Q: The site on this BlaI/MecI/CopY family transcriptional regulator mixes lysines and polar side chains with a few hydrophobic ones, spread over helix, strand and loop. How does a nanobody cover the greasy spots without leaving buried charges unpaired?

The target is: MNRRTTEISQCELTVMKCIWDLKAETGEVTCAQVMEKLKEDYGLTYKDTTVYTFLKNLINKGFVSSEKKGITYYTPIRKEEDYRTDLLKQSKKFWFNDSVADFVEAVLKLDTITAEDKKKIKGLIK

The starting nanobody is: EVQLVESGGGVVQPGGSLRLSCAASGFIDSIRINYWYRQAAGIERELIASITLDGIIYYVDSVKGRFTISRDNSENTMYLQMNSLRAEDTGLYYCAAFAVLSPYDDDTYWGQGTLVTVSS

Structure prediction before any mutation:
């Protein structure tokens, strides 16, 4: 049984999100690409040594592996959908007493729910 | 530098079990995470299991529930217990380790591999 959580910082999670996106978009993840993605998507300009520290931390925590093929390439170990599911489970347990109904009710009260979302949600409940 | 040597591979029938070992030597205190990879003929190596210094374990879906990674820190040895083996588990099994020798000097080190053949 895998342990559910190794706590990662918000900065580390932002870097990890860049890694998942880059893997999906290009299939190739380097430190330089992560730096550019952080700038493009989040307006974050870190020094290469800082990004390298985040990458090393993610490797040490089992989120990413690396391999040198001339330069270093990074590969996500943990799937984004699995990590997202774990966060949803944690939120449901912590804030909603593990009640699916209460969790869904809270989500439906959000200002950002569209008519398209409502139609889709009705389709799921049957 | 870190040296890794695998052992325990062999030929087994489907449904059988094997236990692989990975002995580490050299700058072993620099190791932060250990891995098992496998490589079938004509395919790229795939990560199948990992274990961090803190004991956080990952398995790829295809081996989850059948394989168990563990470490014996007193022997500097990592293990992979493989149960309920299938023909598709056939391949060359590598152990690997990510090691940090200094804040700016890190690398992944690889063993030579041990062959596992699952055949009826």
């Amino acid at each position: 049984m895998n342990r559910r959580t190794t706590e990662i910082s918000q900065c580390e999670l932002t870097v990890m999100k860049c890694i998942w996106d880059l893997k999906a978009e290009t299939g190739e993840v380097t430190c330089a690409q992560v730096m550019e993605k952080l700038k493009e998507d989040y307006g974050l300009t870190y020094k290469d040594t800082t990004v390298y520290t985040f990458l090393k931390n993610l490797i040490n925590k089992g989120f990413v592996s690396s391999e040198k093929k001339g330069i270093t390439y990074y590969t996500p170990i943990r799937k984004e959908e699995d990590y997202r599911t774990d966060l949803l489970k944690q939120s449901k347990k912590f804030w909603f007493n593990d009640s699916v109904a209460d969790f869904v009710e809270a989500v439906l009260k959000l200002d950002t729910i569209t008519a398209e979302d409502k139609k889709k949600i009705k389709g799921l409940i049957k | 530098e870190v040296q890794l040597v695998e052992s325990g591979g062999g030929v087994v029938q489907p449904g059988g079990s094997l236990r692989l070992s990975c002995a580490a030597s050299g700058f072993i205190d620099s190791i932060r995470i250990n891995y098992w990879y496998r490589q079938a003929a004509g395919i790229e190596r795939e990560l199948i299991a990992s274990i961090t210094l803190d004991g956080i374990i990952y398995y790829v879906d295809s081996v989850k529930g059948r394989f168990t990674i563990s470490r014996d820190n007193s022997e500097n040895t990592m293990y992979l217990q493989m149960n309920s083996l299938r023909a598709e588990d056939t391949g060359l099994y590598y152990c690997a380790a990510f090691a940090v020798l200094s804040p700016y000097d890190d690398d992944t080190y690889w063993g030579q591999g041990t062959l596992v053949t699952v055949s009826s």

A: Every structure and binding effect here is a model's prediction, presumably a fair guess but never a measurement. Numbering runs sequentially along each chain and follows no antibody scheme.

At the start, the binder's CDR3 spans a target helix and strand. Its D106 forms a salt bridge with target K56, and its T108 hydrogen-bonds to the backbone of target S66. From the framework, R45 pairs with target E67 and L47 rests against target I77. Each variant is compared with the baseline, meaning the best design so far.

Q: What happens with I57T in CDR2, together with Y104Q and D107F in CDR3?

A: This variant is predicted to be damaging. In the baseline, binder I57 grazes target R3, Y104 lies against target T49, and D107 against target K68. The variant has no reliable pose, so its new contacts are unknown. Removing an acid beside a lysine may matter, but the three swaps cannot be separated here.

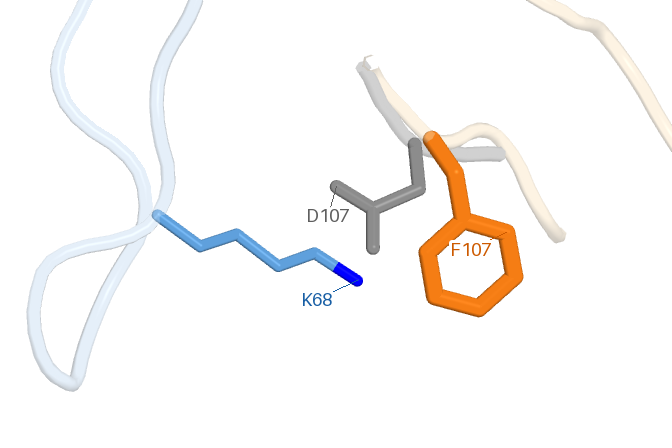
D107F is laid onto the earlier design's pose beside target K68, with the old side chain gray, the new one orange and the target residue blue. Each close-up shows one of several predicted models, with close polar atoms joined by dashes; some don't hold up in repeat predictions, and the text doesn't count them.

Q: What about Y35N, in CDR1?

A: That swap is also predicted to be damaging. Binder Y35 sits against S65 on the target strand, and with asparagine the nanobody cannot be placed with confidence. A small amide probably cannot cover the surface that the ring does.

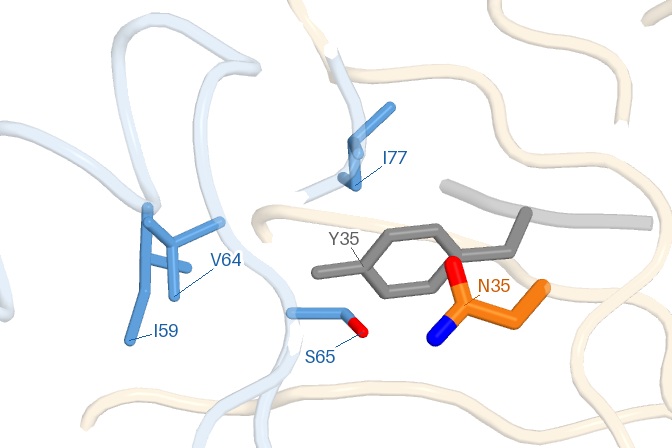
Y35N is shown with target I59, V64, S65 and I77.

Q: How do D54I and I56N in CDR2 fare alongside D107L?

A: The prediction is that they are damaging. Binder D54 originally brushes target R3, while binder I56 lightly meets target R3, T5, T6 and R78. The variant trades two acids for hydrophobic groups, including the one beside target K68, and makes position 56 polar. With no dependable pose, no single swap can take the blame.

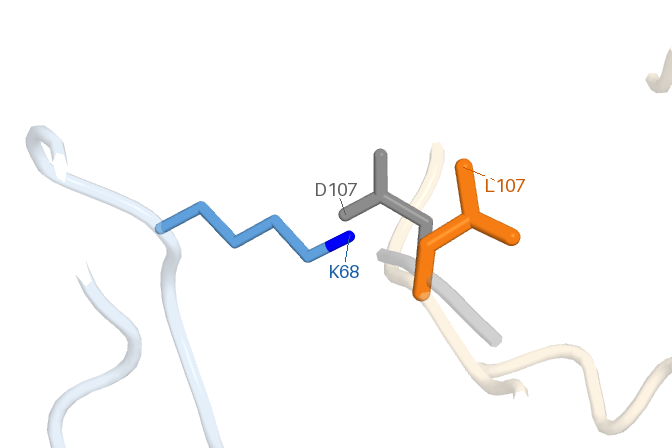
D107L is overlaid on the earlier design's pose, next to target K68.

Q: And Y35V?

A: Valine is predicted to be damaging too. No trustworthy pose shows what replaces the tyrosine's contact with target S65. Since a polar and a hydrophobic replacement both fall short, the likely requirement is the ring's size and reach.

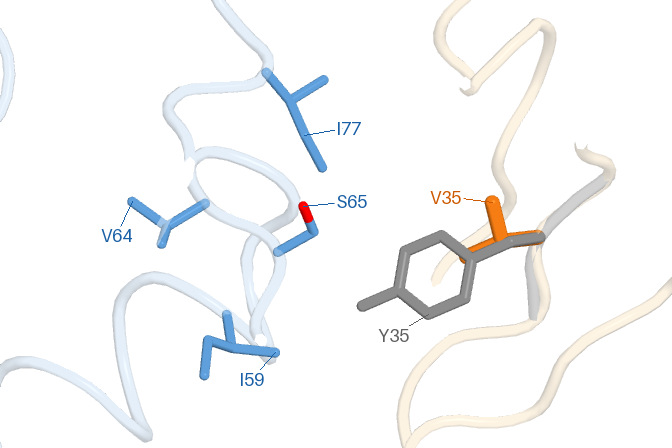
Y35V appears on the earlier design's pose with target I59, V64, S65 and I77.

Q: What comes of Y59G in CDR2, with F98S and S102P in CDR3?

A: Together they are predicted to be damaging. Binder F98 lies against K56 and I59 of the target helix, binder S102 just reaches that lysine, and binder Y59 has no lasting contact. The variant's placement is uncertain. It loses two rings, and glycine and proline both alter backbone freedom, so either packing or loop shape could be responsible.

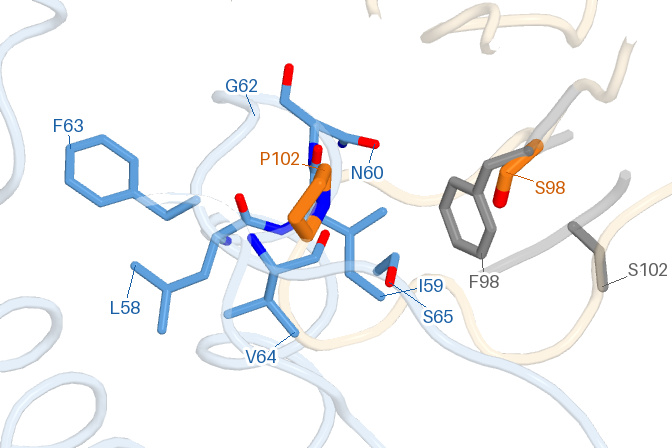
F98S and S102P are laid onto the earlier design's pose, with target residues including I59, N60, V64 and S65.

Q: What does F98V do alone?

A: It is predicted to be damaging, and leaves no convincing pose. Phenylalanine can span both target I59 and the hydrocarbon stem of target K56. Valine is hydrophobic as well, but presumably too short to do the same.

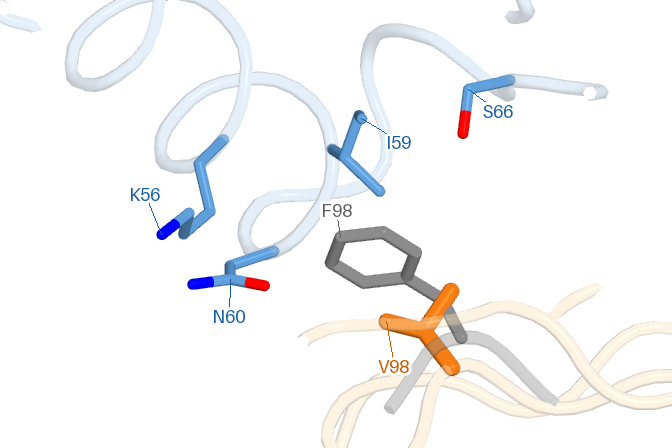
F98V is set on the earlier design's pose among target K56, I59, N60 and S66.

Q: How about I56T, F98Y and D107E?

A: This combination is predicted to be damaging, although each swap preserves something: branching, a ring or a negative charge. Whether the old contacts survive, near the target's N-terminus and at its K56, I59 and K68, is unclear because the pose is unsettled. An added hydroxyl or a longer acid might fit poorly, but this variant isolates neither.

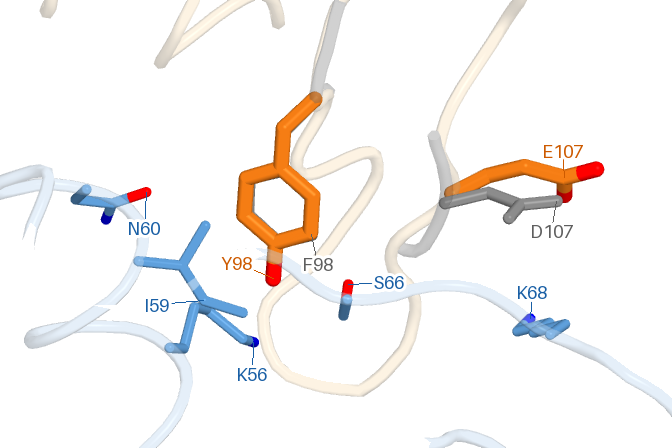
F98Y and D107E are superimposed on the earlier design's pose with target K56, I59, N60, S66 and K68.

Q: What is the effect of D107Y by itself?

A: The predicted effect is damaging. Aspartate offers a small, negative neighbor to target K68, whereas tyrosine is bulky and neutral and yields no reliable pose. Size or charge could explain this, though the original contact is modelled as packing rather than a salt bridge.

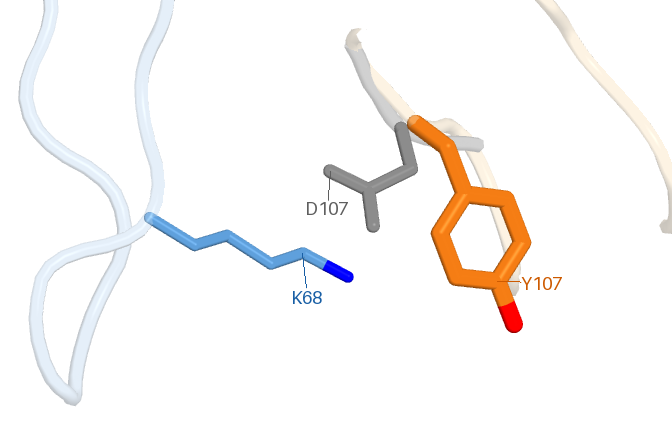
D107Y is drawn on the earlier design's pose beside target K68.

Q: And D107P?

A: Proline is likewise predicted to be damaging, so the starting design remains the baseline. The complex is again too uncertain to read. Besides removing the acid near target K68, proline may distort a stretch where binder D106 and T108 both hydrogen-bond to the target strand.

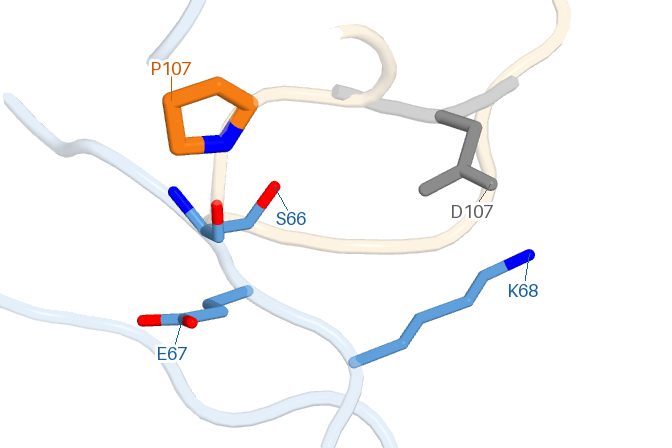
D107P is placed on the earlier design's pose alongside target S66, E67 and K68.

Q: What about I57L and Y59T in CDR2, plus Y104H in CDR3?

A: This variant is predicted to be advantageous, and all three swaps enter the baseline. Binder position 57 loses its faint touch on target R3, position 104 gives up its contact with target T49, and position 59 has no steady partner before or after. The contacts do not explain the gain, and no one swap can be credited.

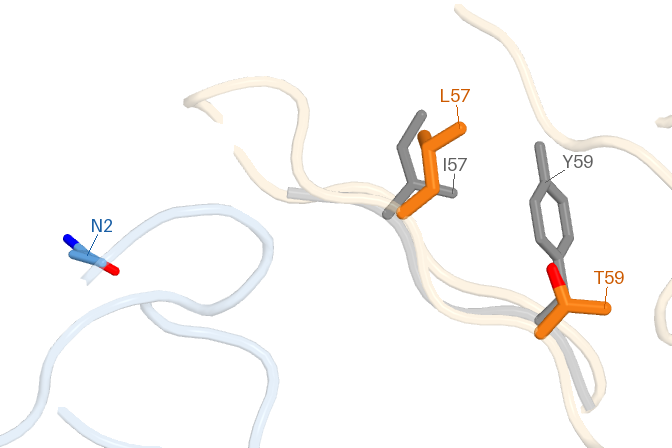
I57L and Y59T are shown with target N2.

Q: How does I56T fare alone on that baseline?

A: It is predicted to be severely damaging. Binder I56 only skims target R4 and T6, yet with threonine no dependable pose emerges. The smaller, more polar side chain may cover that target loop less well or unsettle CDR2, but such light contacts hardly account for so large a loss.

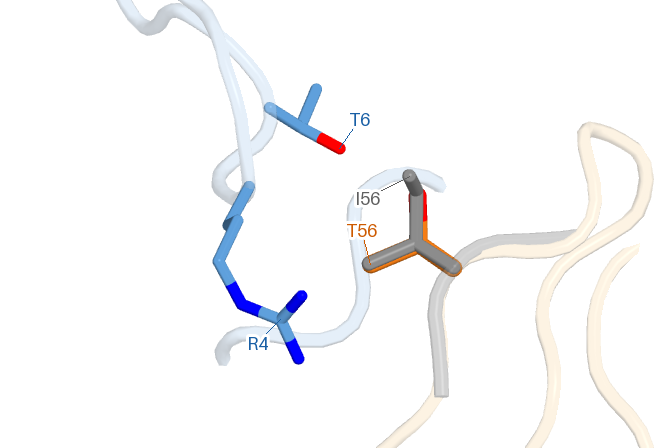
I56T is laid onto the earlier design's pose near target R4 and T6.

Q: What does I33V do in CDR1?

A: This swap is predicted to be strongly advantageous and is carried forward. Isoleucine makes only glancing contact with target I59 and G62, whereas valine settles against target I59 and N60. Removing one carbon while keeping a branched hydrophobic group plausibly lets CDR1 sit more snugly on the helix.

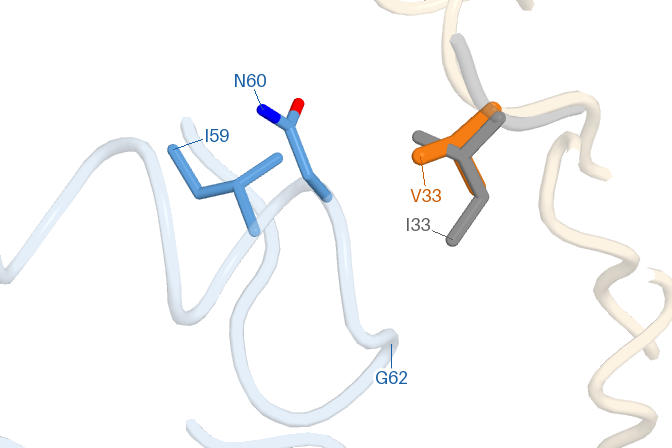
I33V is shown with target I59, N60 and G62.

Q: What if T59Y restores the tyrosine in CDR2?

A: It is predicted to be tolerated, with essentially no change, and the baseline keeps threonine. Neither side chain holds a contact with the target, although elsewhere binder T52 loses its packing against target K61. This suggests that the earlier triple swap owes its gain more to I57L, Y104H or both.

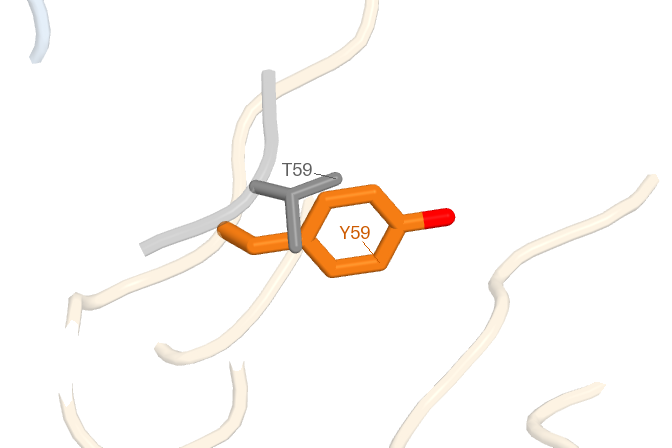
T59Y is shown with no target residue close enough to be drawn.

Q: And V100E, in CDR3?

A: Glutamate is predicted to be advantageous and joins the baseline. Valine already leans on target K56, and glutamate keeps that packing while adding a salt bridge. It probably suits both parts of the lysine, the hydrocarbon stem and the charged tip. The gain comes even though binder T52 slips away from target K61.

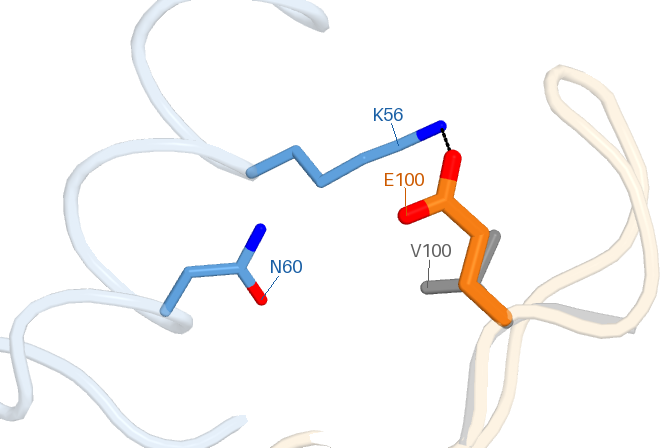
V100E is shown with target K56 and N60.

Q: What happens with D107F as a single swap?

A: The prediction is that it is damaging, so aspartate stays. Binder D107 rests against target K68, while phenylalanine finds no steady partner. Along with the tyrosine and proline variants, this points to a preference for a small acid beside that lysine.

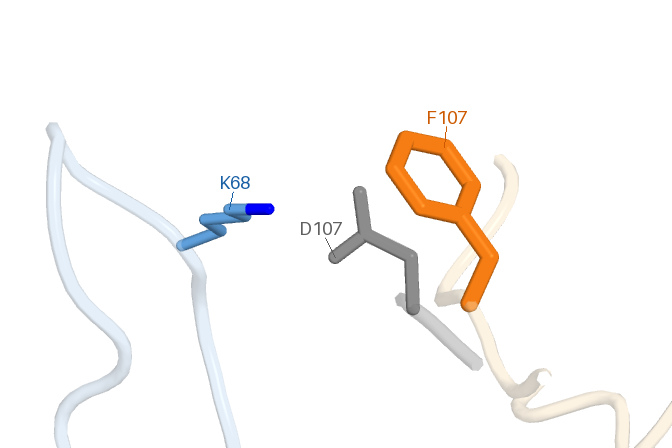
D107F is shown beside target K68.

Q: What about R32Q and V33I in CDR1, with L53S in CDR2?

A: That set is predicted to be severely damaging and is not kept. Binder Q32 meets target N60 more fully than arginine does, and position 53 has no stable contact either way. Binder I33 gives up valine's packing on target I59 and merely brushes target I59 and G62.

Elsewhere, binder Y35 gains contact with target I77, Y37 hydrogen-bonds to target S65, and Y58 reaches target R78, while W110 leaves target E67. Added contacts therefore need not mean a better design. V33I is the likeliest cause, since the opposite swap alone gives a large predicted gain, but the other two may contribute.

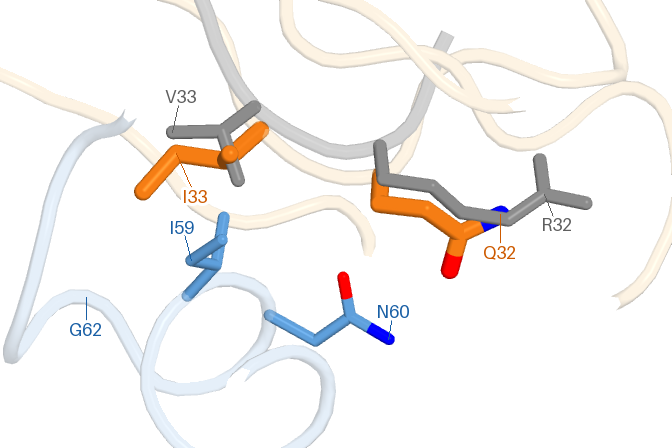
V33I and R32Q are shown with target I59, N60 and G62.

Q: Which design comes out best overall?

A: The one carrying I33V, I57L, Y59T, V100E and Y104H. It is predicted to be far better than the start, with moderate confidence in its modelled interface.

Its sequence is: EVQLVESGGGVVQPGGSLRLSCAASGFIDSIRVNYWYRQAAGIERELIASITLDGILYTVDSVKGRFTISRDNSENTMYLQMNSLRAEDTGLYYCAAFAELSPHDDDTYWGQGTLVTVSS

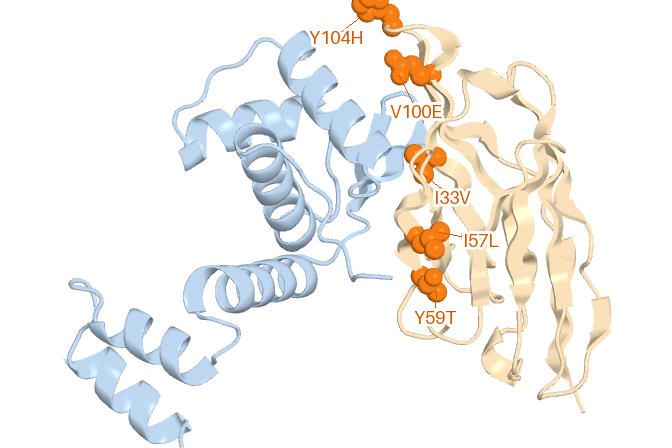
The whole final complex shows the target in pale blue and the binder in pale orange, with side chains that differ from the start as orange spheres.

Q: What does this target want from a binder?

A: On the target helix, the predictions favor a compact valine at binder position 33 against target I59, and phenylalanine at 98 across target I59 and K56. Acids at binder positions 100 and 106 pair with that lysine, which also makes a backbone hydrogen bond with binder P103. Binder D106 additionally hydrogen-bonds to target Y52.

Along the strand, they favor the ring of binder Y35 on target S65, binder T108 bonding to the backbone of target S66, binder R45 and W110 at target E67, and the small acid D107 beside target K68. At the target's loops, binder L47 and Y58 cover I77, binder D61 pairs with K79, and the binder's hydrophobic I56 lies against T6.

The predictions argue against shrinking the binder's rings at 35 and 98, putting threonine at 56, enlarging 33 to isoleucine, or placing an aromatic residue or proline at 107.